# Mutations in an antibody Fv against a bacterial MmcQ/YjbR family DNA-binding protein

Target sequence: MNDPTQPICEKAMAFPDVVKGMSCNQTSFKASKSKFLFIGPGPKGQGYKAMFKLDQSAPQARELAEKEPGRYKIGASAGWVTVLFTAEKPMPKIVWEKWLKESYQLSCK

Starting Fv: VH: QVQLVQSGAEVKKPGASVKVSCKASGYTFEEYYHHWVRQAPGQGLEWMGRIFVELDLIKYAPRLQDRVTMTRDTSTSTVYMELSSLRSEDTAVYYCASWEDNLQYWGQGTTVTVSS VL: DVVMTQSPLSLPVTLGQPASISCKSSQSLVYLNGNTNLNWFQQRPGQSPRRLIYQISNRDPGVPDRFSGSGSGTDFTLKISRVEAEDVGVYYCLQLWEYILLFGQGTRLEIK

Predicted complex (target, then binder):
């Protein structure tokens, strides 16, 4: 069984000046200004959860949340988006690569 | 080499439907937004809608949402625009355009003429 | 709804002289990183639109340096420093916002 969070975590650590930590039972990743990824077990230990801060991609996240409300959720904090996924239905690579880069860039400086 | 190749010109009667195709090559088709834009003779450009292929995210211009349908066939890297209940005002050149970040490409256009 | 408004709609220019086209949006569409996805397109007679400028001021490859874009917020300008015969056509400002294309009405550039 492959851990679908592993490629996301590897890419997050490859960015410059990233610090890995823990926050609310999730792995957190911090850039120079602020945290840009929370990732770990999903609710009640079912599946996985990842959280990203978005601006330019926020409309795409809203459309996904309308289409798949059990999978994509708009967070209470401005710009944060939550994705629930499993090993059988991981986050699409084109989504998490783009969202991760955007979240990191918003969290620099 | 990136190309968007559209289907040929169409002549239709009022009340009919038209389906225009746009075949993409030279890029990762699934990872781009594909827009449809039309231009009536002597007029400006009008956005009709777009589809993001990988996630099947579709949005239509409100003026057209009751008559336009956008679909895709990933096996042939082709997007489609179907416009129903045609009127003479729908006479236009129909363009497909793909767009992701700063990269954008346009098809050659498809002339659709609606006449009695 | 955001409206893009161009002026002038018709622009006769003497060959070799400068030309300037204005584009205004009804509201500012700036992302948190400062980006504004404002584009300028040229449509020559009988052809598909061709992008000249993206993100306000960046020229696409192969676009002559006589074309320049500027502006911010709601006010944008395309300038042609010396109009040439091949510049005849219609120029559109276009803002990509929320994955929607927002077109200006177009400016028809003619020699004379």
């Amino acid at each position: 069984m492959n851990d679908p969070t592993q490629p996301i975590c590897e890419k997050a650590m490859a960015f410059p000046d990233v610090v890995k930590g823990m926050s609310c039972n999730q792995t957190s990743f911090k850039a120079s200004k602020s945290k840009f990824l929370f990732i770990g077990p999903g609710p009640k230990g079912q599946g996985y959860k990842a959280m990203f801060k978005l601006d330019q991609s926020a409309p795409q996240a809203r459309e996904l949340a309308e289409k798949e409300p059990g999978r994509y959720k708009i967070g209470a904090s401005a710009g944060w988006v939550t994705v629930l996924f499993t090993a059988e239905k991981p986050m699409p690579k084109i989504v998490w690569e783009k969202w991760l880069k955007e979240s990191y860039q918003l969290s620099c400086k | 080499q990136v190309q968007l190749v559209q289907s040929g010109a169409e002549v239709k009667k009022p009340g009919a439907s038209v389906k225009v195709s746009c075949k993409a090559s030279g890029y990762t088709f699934e990872e781009y937004y594909h827009h449809w834009v039309r231009q009536a003779p002597g007029q400006g450009l009008e956005w009709m809608g777009r589809i993001f292929v990988e996630l099947d995210l579709i949005k239509y211009a409100p003026r057209l949402q009751d008559r336009v349908t956008m679909t895709r066939d990933t096996s042939t890297s082709t997007v489609y625009m179907e416009l129903s209940s045609l009127r003479s005002e729908d006479t236009a050149v129909y363009y497909c355009a793909s767009w992701e970040d700063n990269l954008q490409y346009w098809g050659q256009g498809t002339t659709v003429t609606v006449s009695s | 709804d955001v409206v893009m408004t161009q002026s002038p709609l018709s622009l006769p220019v003497t060959l070799g002289q400068p030309a300037s086209i204005s584009c205004k949006s009804s509201q500012s569409l700036v992302y948190l990183n400062g980006n504004t996805n404002l584009n300028w397109f040229q449509q020559r007679p009988g052809q598909s639109p061709r992008r000249l400028i993206y993100q306000i001021s960046n020229r696409d490859p192969g676009v002559p340096d006589r074309f320049s874009g500027s502006g911010s917020g709601t006010d944008f300008t395309l300038k042609i420093s010396r109009v040439e015969a091949e510049d005849v056509g219609v120029y559109y400002c276009l803002q990509l916002w929320e994955y929607i294309l927002l077109f200006g009405q177009g400016t028809r550039l003619e020699i004379k």

The site on this MmcQ/YjbR protein was mostly helical. Target Leu64, Pro92, Ile94 and Val95 offered nonpolar surface to VH, while target Gln60, Glu63, Lys67 and Lys98 supplied its polar and charged partners. VL met the target loop residues Asp55 and Gln56, along with the helical Pro59 and Arg62.

All structures and binding outcomes here were predicted by computer, and none was measured. Each design was compared with the parent, meaning the best design up to that point. Numbering is sequential along each chain and follows no antibody scheme.

## CDR-H2 and CDR-H1 near target Gln60

VH Phe52Leu, in CDR-H2, came out ahead in the prediction. The phenylalanine had rested against target Ile94, whereas the leucine only grazed target Gln60. Nearby, however, VH Leu55 picked up a contact with Ile94, and VH Asp56 settled against target Lys67. The smaller side chain may have let the rest of the loop fit more closely. This design became the parent.

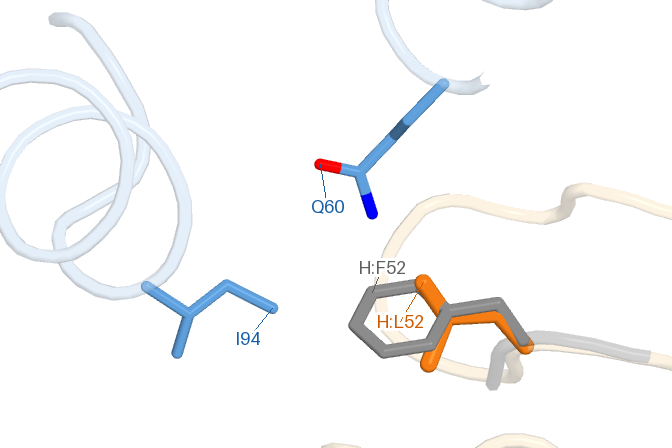
VH Phe52Leu with target Gln60 and Ile94, showing the old side chain in gray, the new one in orange and target residues in blue. These views use one predicted model apiece and draw its polar contacts as dashes; the description keeps to bonds found in a majority of the models.

VH Tyr33Leu, in CDR-H1, was strongly disfavored by the calculation. The tyrosine had formed a hydrogen bond with target Gln60, and with leucine the Fv could not be placed reliably on the target. Leucine has neither the hydroxyl nor the ring that holds it in position, and either loss could have mattered. The parent kept its tyrosine.

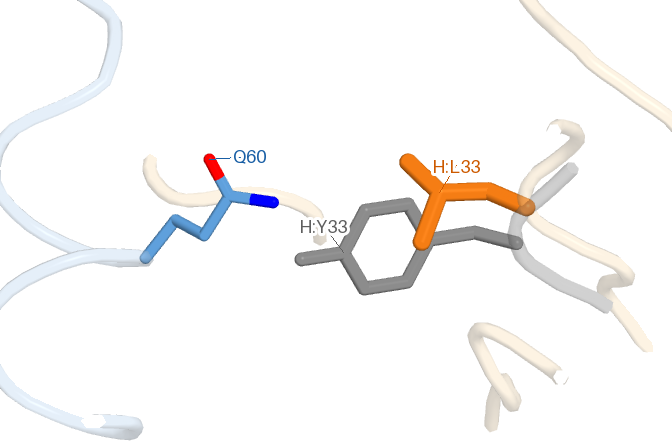
VH Tyr33Leu, shown with target Gln60.

## The VL contacts and CDR-H3

With VL Tyr31Trp, in CDR-L1, computed binding went down. Tyrosine had lain against target Asp55 and Gln56, and tryptophan kept those contacts while also reaching target Pro59. The contacts alone did not explain the result, though the bulkier, less polar ring may have suited this polar loop less well.

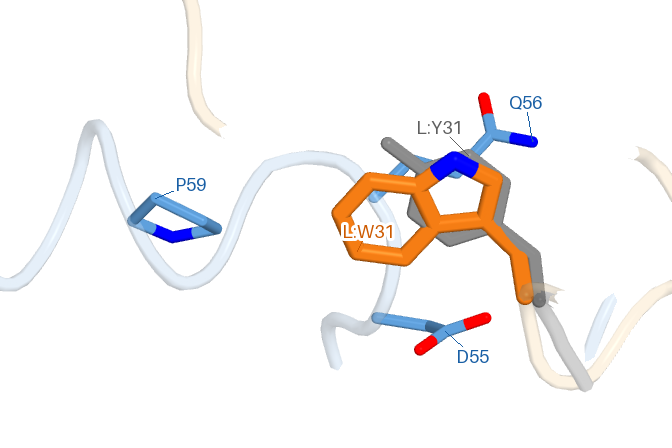
VL Tyr31Trp beside target Asp55, Gln56 and Pro59.

VH Glu100Gly, in CDR-H3, gave a poorer predicted binder. The glutamate had made a salt bridge with target Lys98, and glycine had no lasting contact with the target. Neighboring VH Asp101 also paired with that lysine, but apparently did not make the glutamate redundant. Glycine may also have loosened the loop.

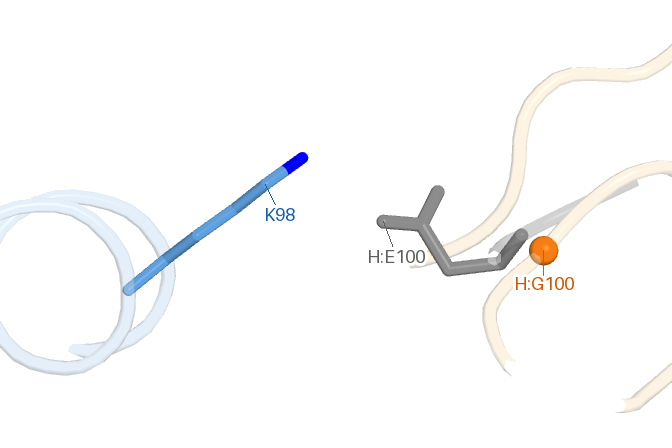
VH Glu100Gly, shown with target Lys98.

VL Tyr99Thr, in CDR-L3, came out far behind in the prediction. The tyrosine had packed against target Pro59 and Gln60, while threonine made only a glancing contact with the proline. An aromatic face is a good partner for a proline ring, and a short, branched side chain probably could not cover the same surface.

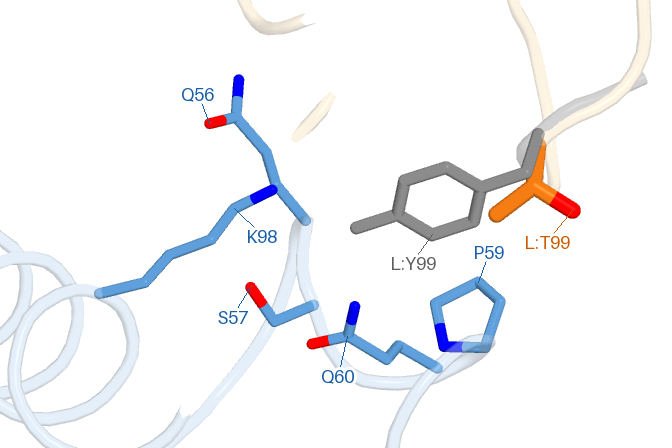
VL Tyr99Thr among target Gln56, Ser57, Pro59, Gln60 and Lys98.

## VH along the helix bearing target Gln60 and Glu63

Computed binding fell sharply with VH Arg50Lys, in CDR-H2. The arginine had formed a salt bridge with target Glu63, and the lysine design had no dependable binding orientation. Since the positive charge was preserved, the site seemed to need something more specific, perhaps arginine's longer reach or the flat guanidinium group that pairs so well with a carboxylate.

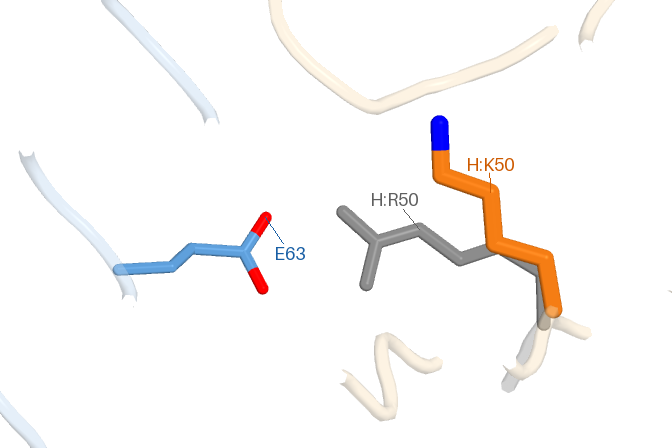
VH Arg50Lys with target Glu63, the variant overlaid on the parent's pose.

VH Leu52Ile was a much poorer predicted binder. The parent's leucine only brushed target Gln60, yet swapping it for its isomer left the arrangement of the complex uncertain. So light a contact could hardly account for that. Isoleucine branches closer to the backbone than either leucine or phenylalanine, and this may have disturbed the shape of CDR-H2.

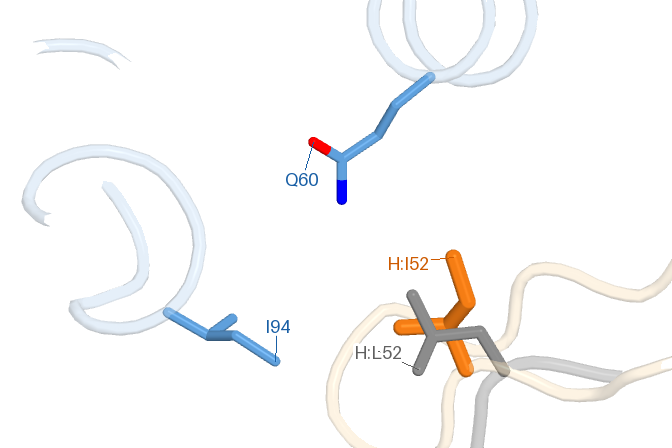
VH Leu52Ile near target Gln60 and Ile94.

The calculation heavily disfavored VH Tyr33Val. Valine's side chain could not reproduce the tyrosine's hydrogen bond to target Gln60, and no trustworthy complex emerged. Together with the leucine design at this position, this suggested that aliphatic bulk was no substitute for a long aromatic side chain with a polar tip.

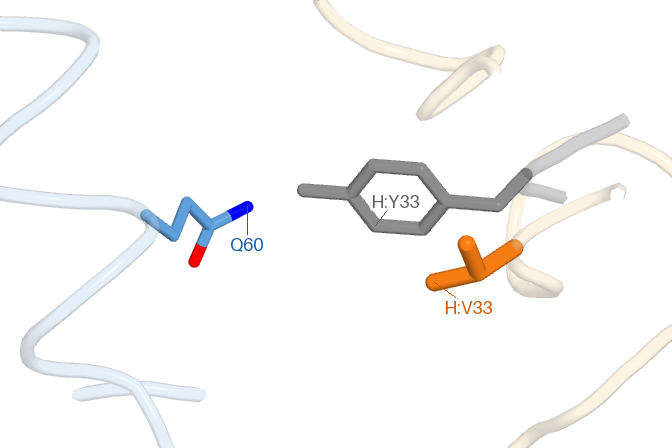
VH Tyr33Val, shown with target Gln60.

## CDR-L1, CDR-L3 and the contact at target Lys67

VL Tyr31Lys came out behind the parent in the prediction. Lysine kept the tyrosine's contact with target Gln56 but lost the one with Asp55, and formed no salt bridge there despite the opposite charges. A new hydrogen bond from VL Tyr99 to target Lys98 evidently did not compensate. Tyrosine seemed to fit this loop better than either a larger ring or a flexible cation.

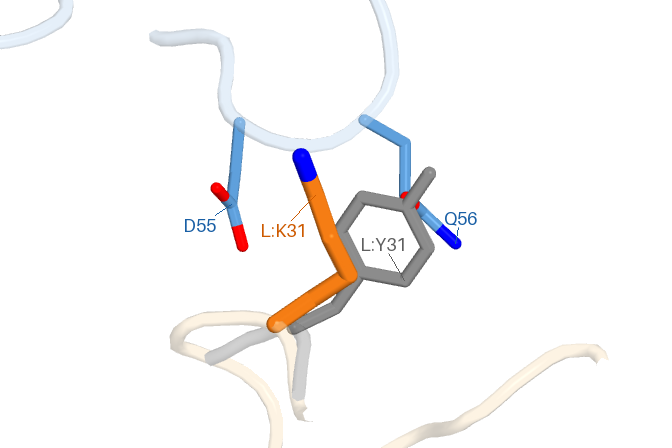
VL Tyr31Lys beside target Asp55 and Gln56.

VH Asp56Gln, in CDR-H2, left computed binding about the same. Aspartate had both packed against target Lys67 and formed a salt bridge with it, while the glutamine design met that lysine through a backbone hydrogen bond. The ion pair may have been worth little, as is common for exposed ones, or the new bond may have offset its loss. The mutation was not carried forward.

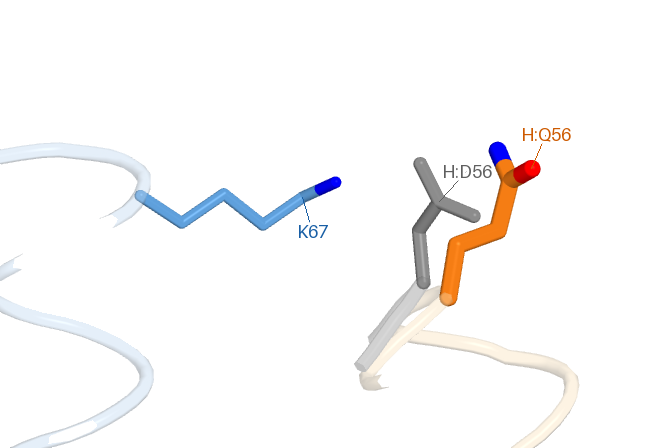
VH Asp56Gln, shown with target Lys67.

VL Tyr99Asn was disfavored by the calculation. The ring's packing against target Pro59 and Gln60 gave way to a faint touch on Gln60, again consistent with a side chain too small to cover the start of the helix. The setback was milder than with threonine, for reasons the contacts did not reveal.

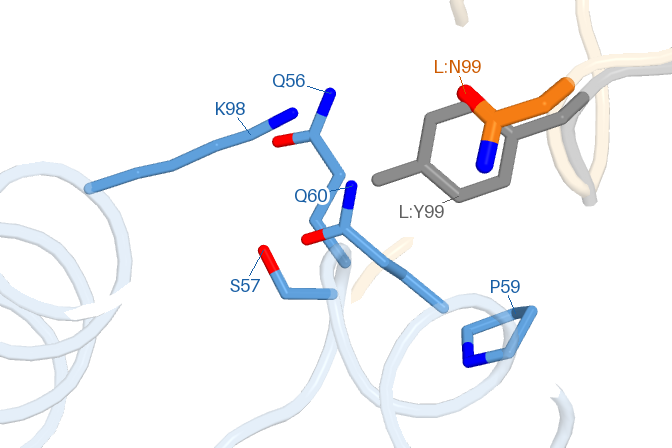
VL Tyr99Asn among target Gln56, Ser57, Pro59, Gln60 and Lys98.

## The VH loops around target Ile94

Computed binding went up with VH Glu31Tyr, in CDR-H1. Both the old and the new side chain leaned on target Ile94, so the difference appeared to lie in the chemistry of that contact. An aromatic ring offers isoleucine a broad nonpolar face, whereas a carboxylate is costly to shield from water. The design became the parent, carrying VH Phe52Leu + Glu31Tyr.

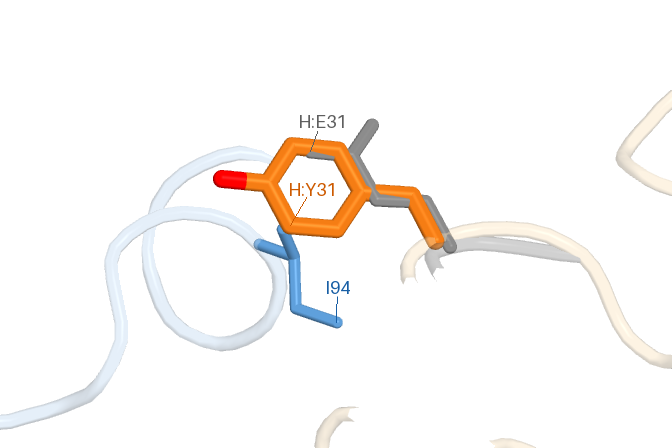
VH Glu31Tyr, shown with target Ile94.

VH Val53Pro, in CDR-H2, came out roughly level with the new parent in the prediction. Neither residue made a persistent contact with the target. VH Asp56 lost its packing against target Lys67 at no evident cost. The loop seemed to tolerate proline's backbone restraint without profiting from it, and valine stayed.

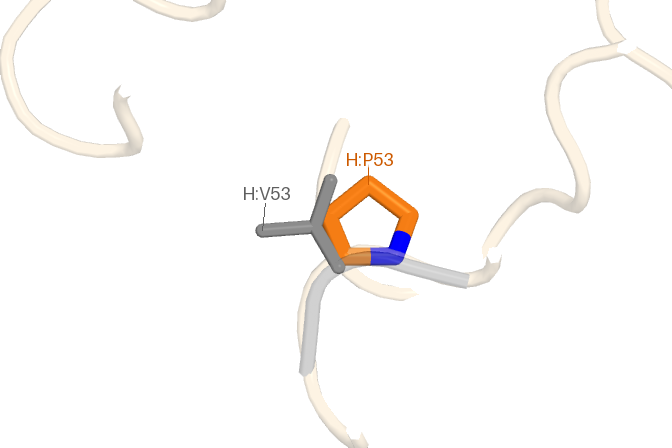
VH Val53Pro, with no target residue near enough to be drawn.

VH Glu54Leu, also in CDR-H2, made a better predicted binder. Glutamate had packed against target Ile94, while leucine only skimmed Ile94 and Val95. Next door, VH Leu55 gained a contact with target Gln60 and gave up one with Pro92. The benefit may have come from removing a charge beside nonpolar surface, from the shift in Leu55, or from both. This mutation was added to the parent.

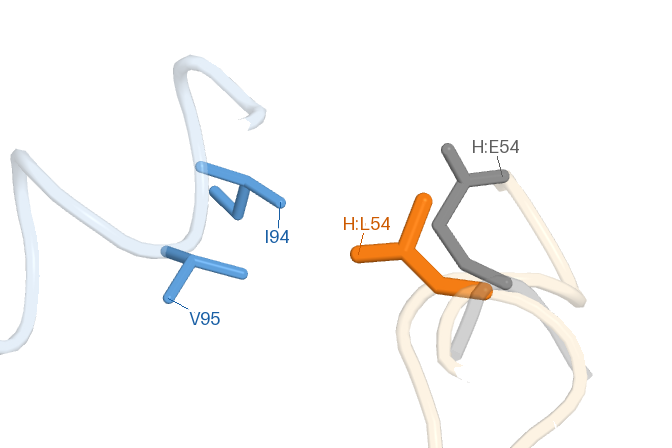
VH Glu54Leu near target Ile94 and Val95.

## Packing at target Leu64 and Pro59

VH Leu55His, in CDR-H2, fell far behind in the prediction. Leucine had nestled among target Gln60, Leu64 and Val95, and histidine retained only the Leu64 contact. VH Asp56 also stopped packing against target Lys67. A flat, polar imidazole was probably a poor match for this largely aliphatic patch, and leucine was kept.

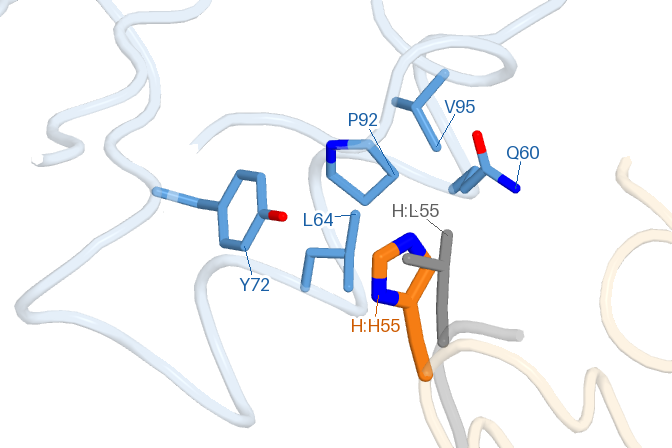
VH Leu55His among target Gln60, Leu64, Tyr72, Pro92 and Val95.

With VL Tyr99Ala, computed binding dropped steeply. Cutting the side chain back to a methyl group removed the packing against target Pro59 and Gln60 and left no stable contact in its place. Like threonine and asparagine, alanine pointed to a need for the tyrosine's size and ring surface. The parent was unchanged.

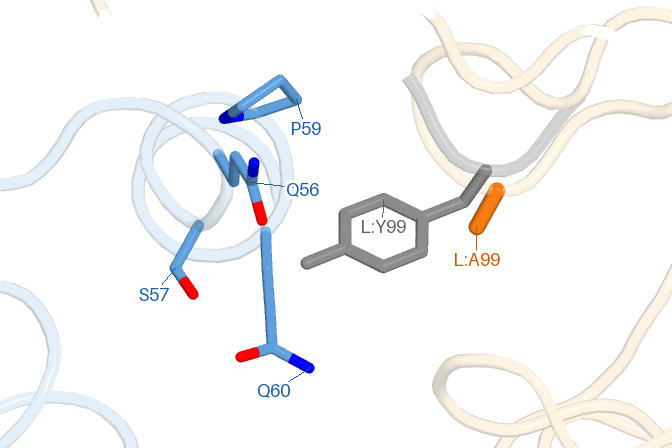
VL Tyr99Ala among target Gln56, Ser57, Pro59 and Gln60.

## The whole interface

The best design carried VH Glu31Tyr + Phe52Leu + Glu54Leu, with VL unchanged. It was a far better predicted binder than the starting Fv, and its interface was modelled with confidence.

Final Fv: VH: QVQLVQSGAEVKKPGASVKVSCKASGYTFEYYYHHWVRQAPGQGLEWMGRILVLLDLIKYAPRLQDRVTMTRDTSTSTVYMELSSLRSEDTAVYYCASWEDNLQYWGQGTTVTVSS VL: DVVMTQSPLSLPVTLGQPASISCKSSQSLVYLNGNTNLNWFQQRPGQSPRRLIYQISNRDPGVPDRFSGSGSGTDFTLKISRVEAEDVGVYYCLQLWEYILLFGQGTRLEIK

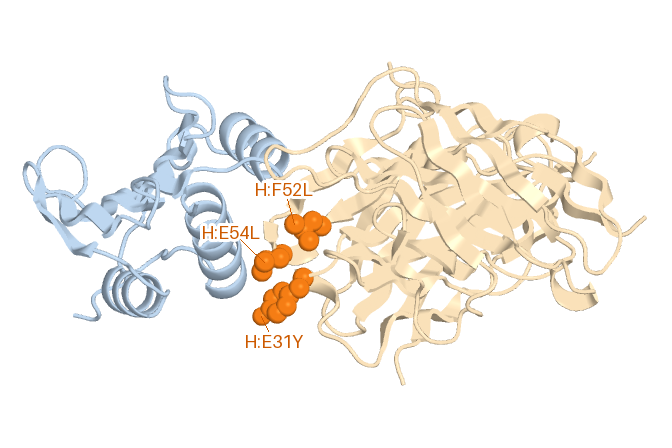
The final complex, with the target in pale blue, the Fv in pale orange and the side chains of VH Glu31Tyr + Phe52Leu + Glu54Leu as orange spheres.

The predictions favored a binder that met the target helix with a specific set of side chains: tyrosine at VH 33 to hydrogen bond with target Gln60, arginine at VH 50 to pair with target Glu63, leucine at VH 55 against target Gln60, Leu64 and nearby Val95, and tyrosine at VL 99 over target Pro59 and Gln60. They also preferred glutamate at VH 100 opposite target Lys98, and tyrosine at VL 31 beside target Asp55 and Gln56.

Other contacts were present but never tested by mutation. VH Leu57 lay against target Glu63 and Leu64, and VH Asp101 paired with target Lys98. VL Leu32 touched target Asp55 and Leu106, with a backbone hydrogen bond to the former, while VL Glu98 met target Pro59 and formed a salt bridge with Arg62.

Around target Ile94, the calculation favored uncharged side chains with nonpolar surface over glutamate, namely tyrosine at VH 31 and leucine at VH 54, along with leucine over phenylalanine at VH 52. It was indifferent to proline at VH 53 and glutamine at VH 56. The predictions argued against shrinking the tyrosines at VH 33 and VL 99, putting histidine at VH 55, removing the acid at VH 100, or using tryptophan or lysine at VL 31. They also warned against seemingly conservative swaps, since lysine at VH 50 and isoleucine at VH 52 each cost a great deal of computed binding.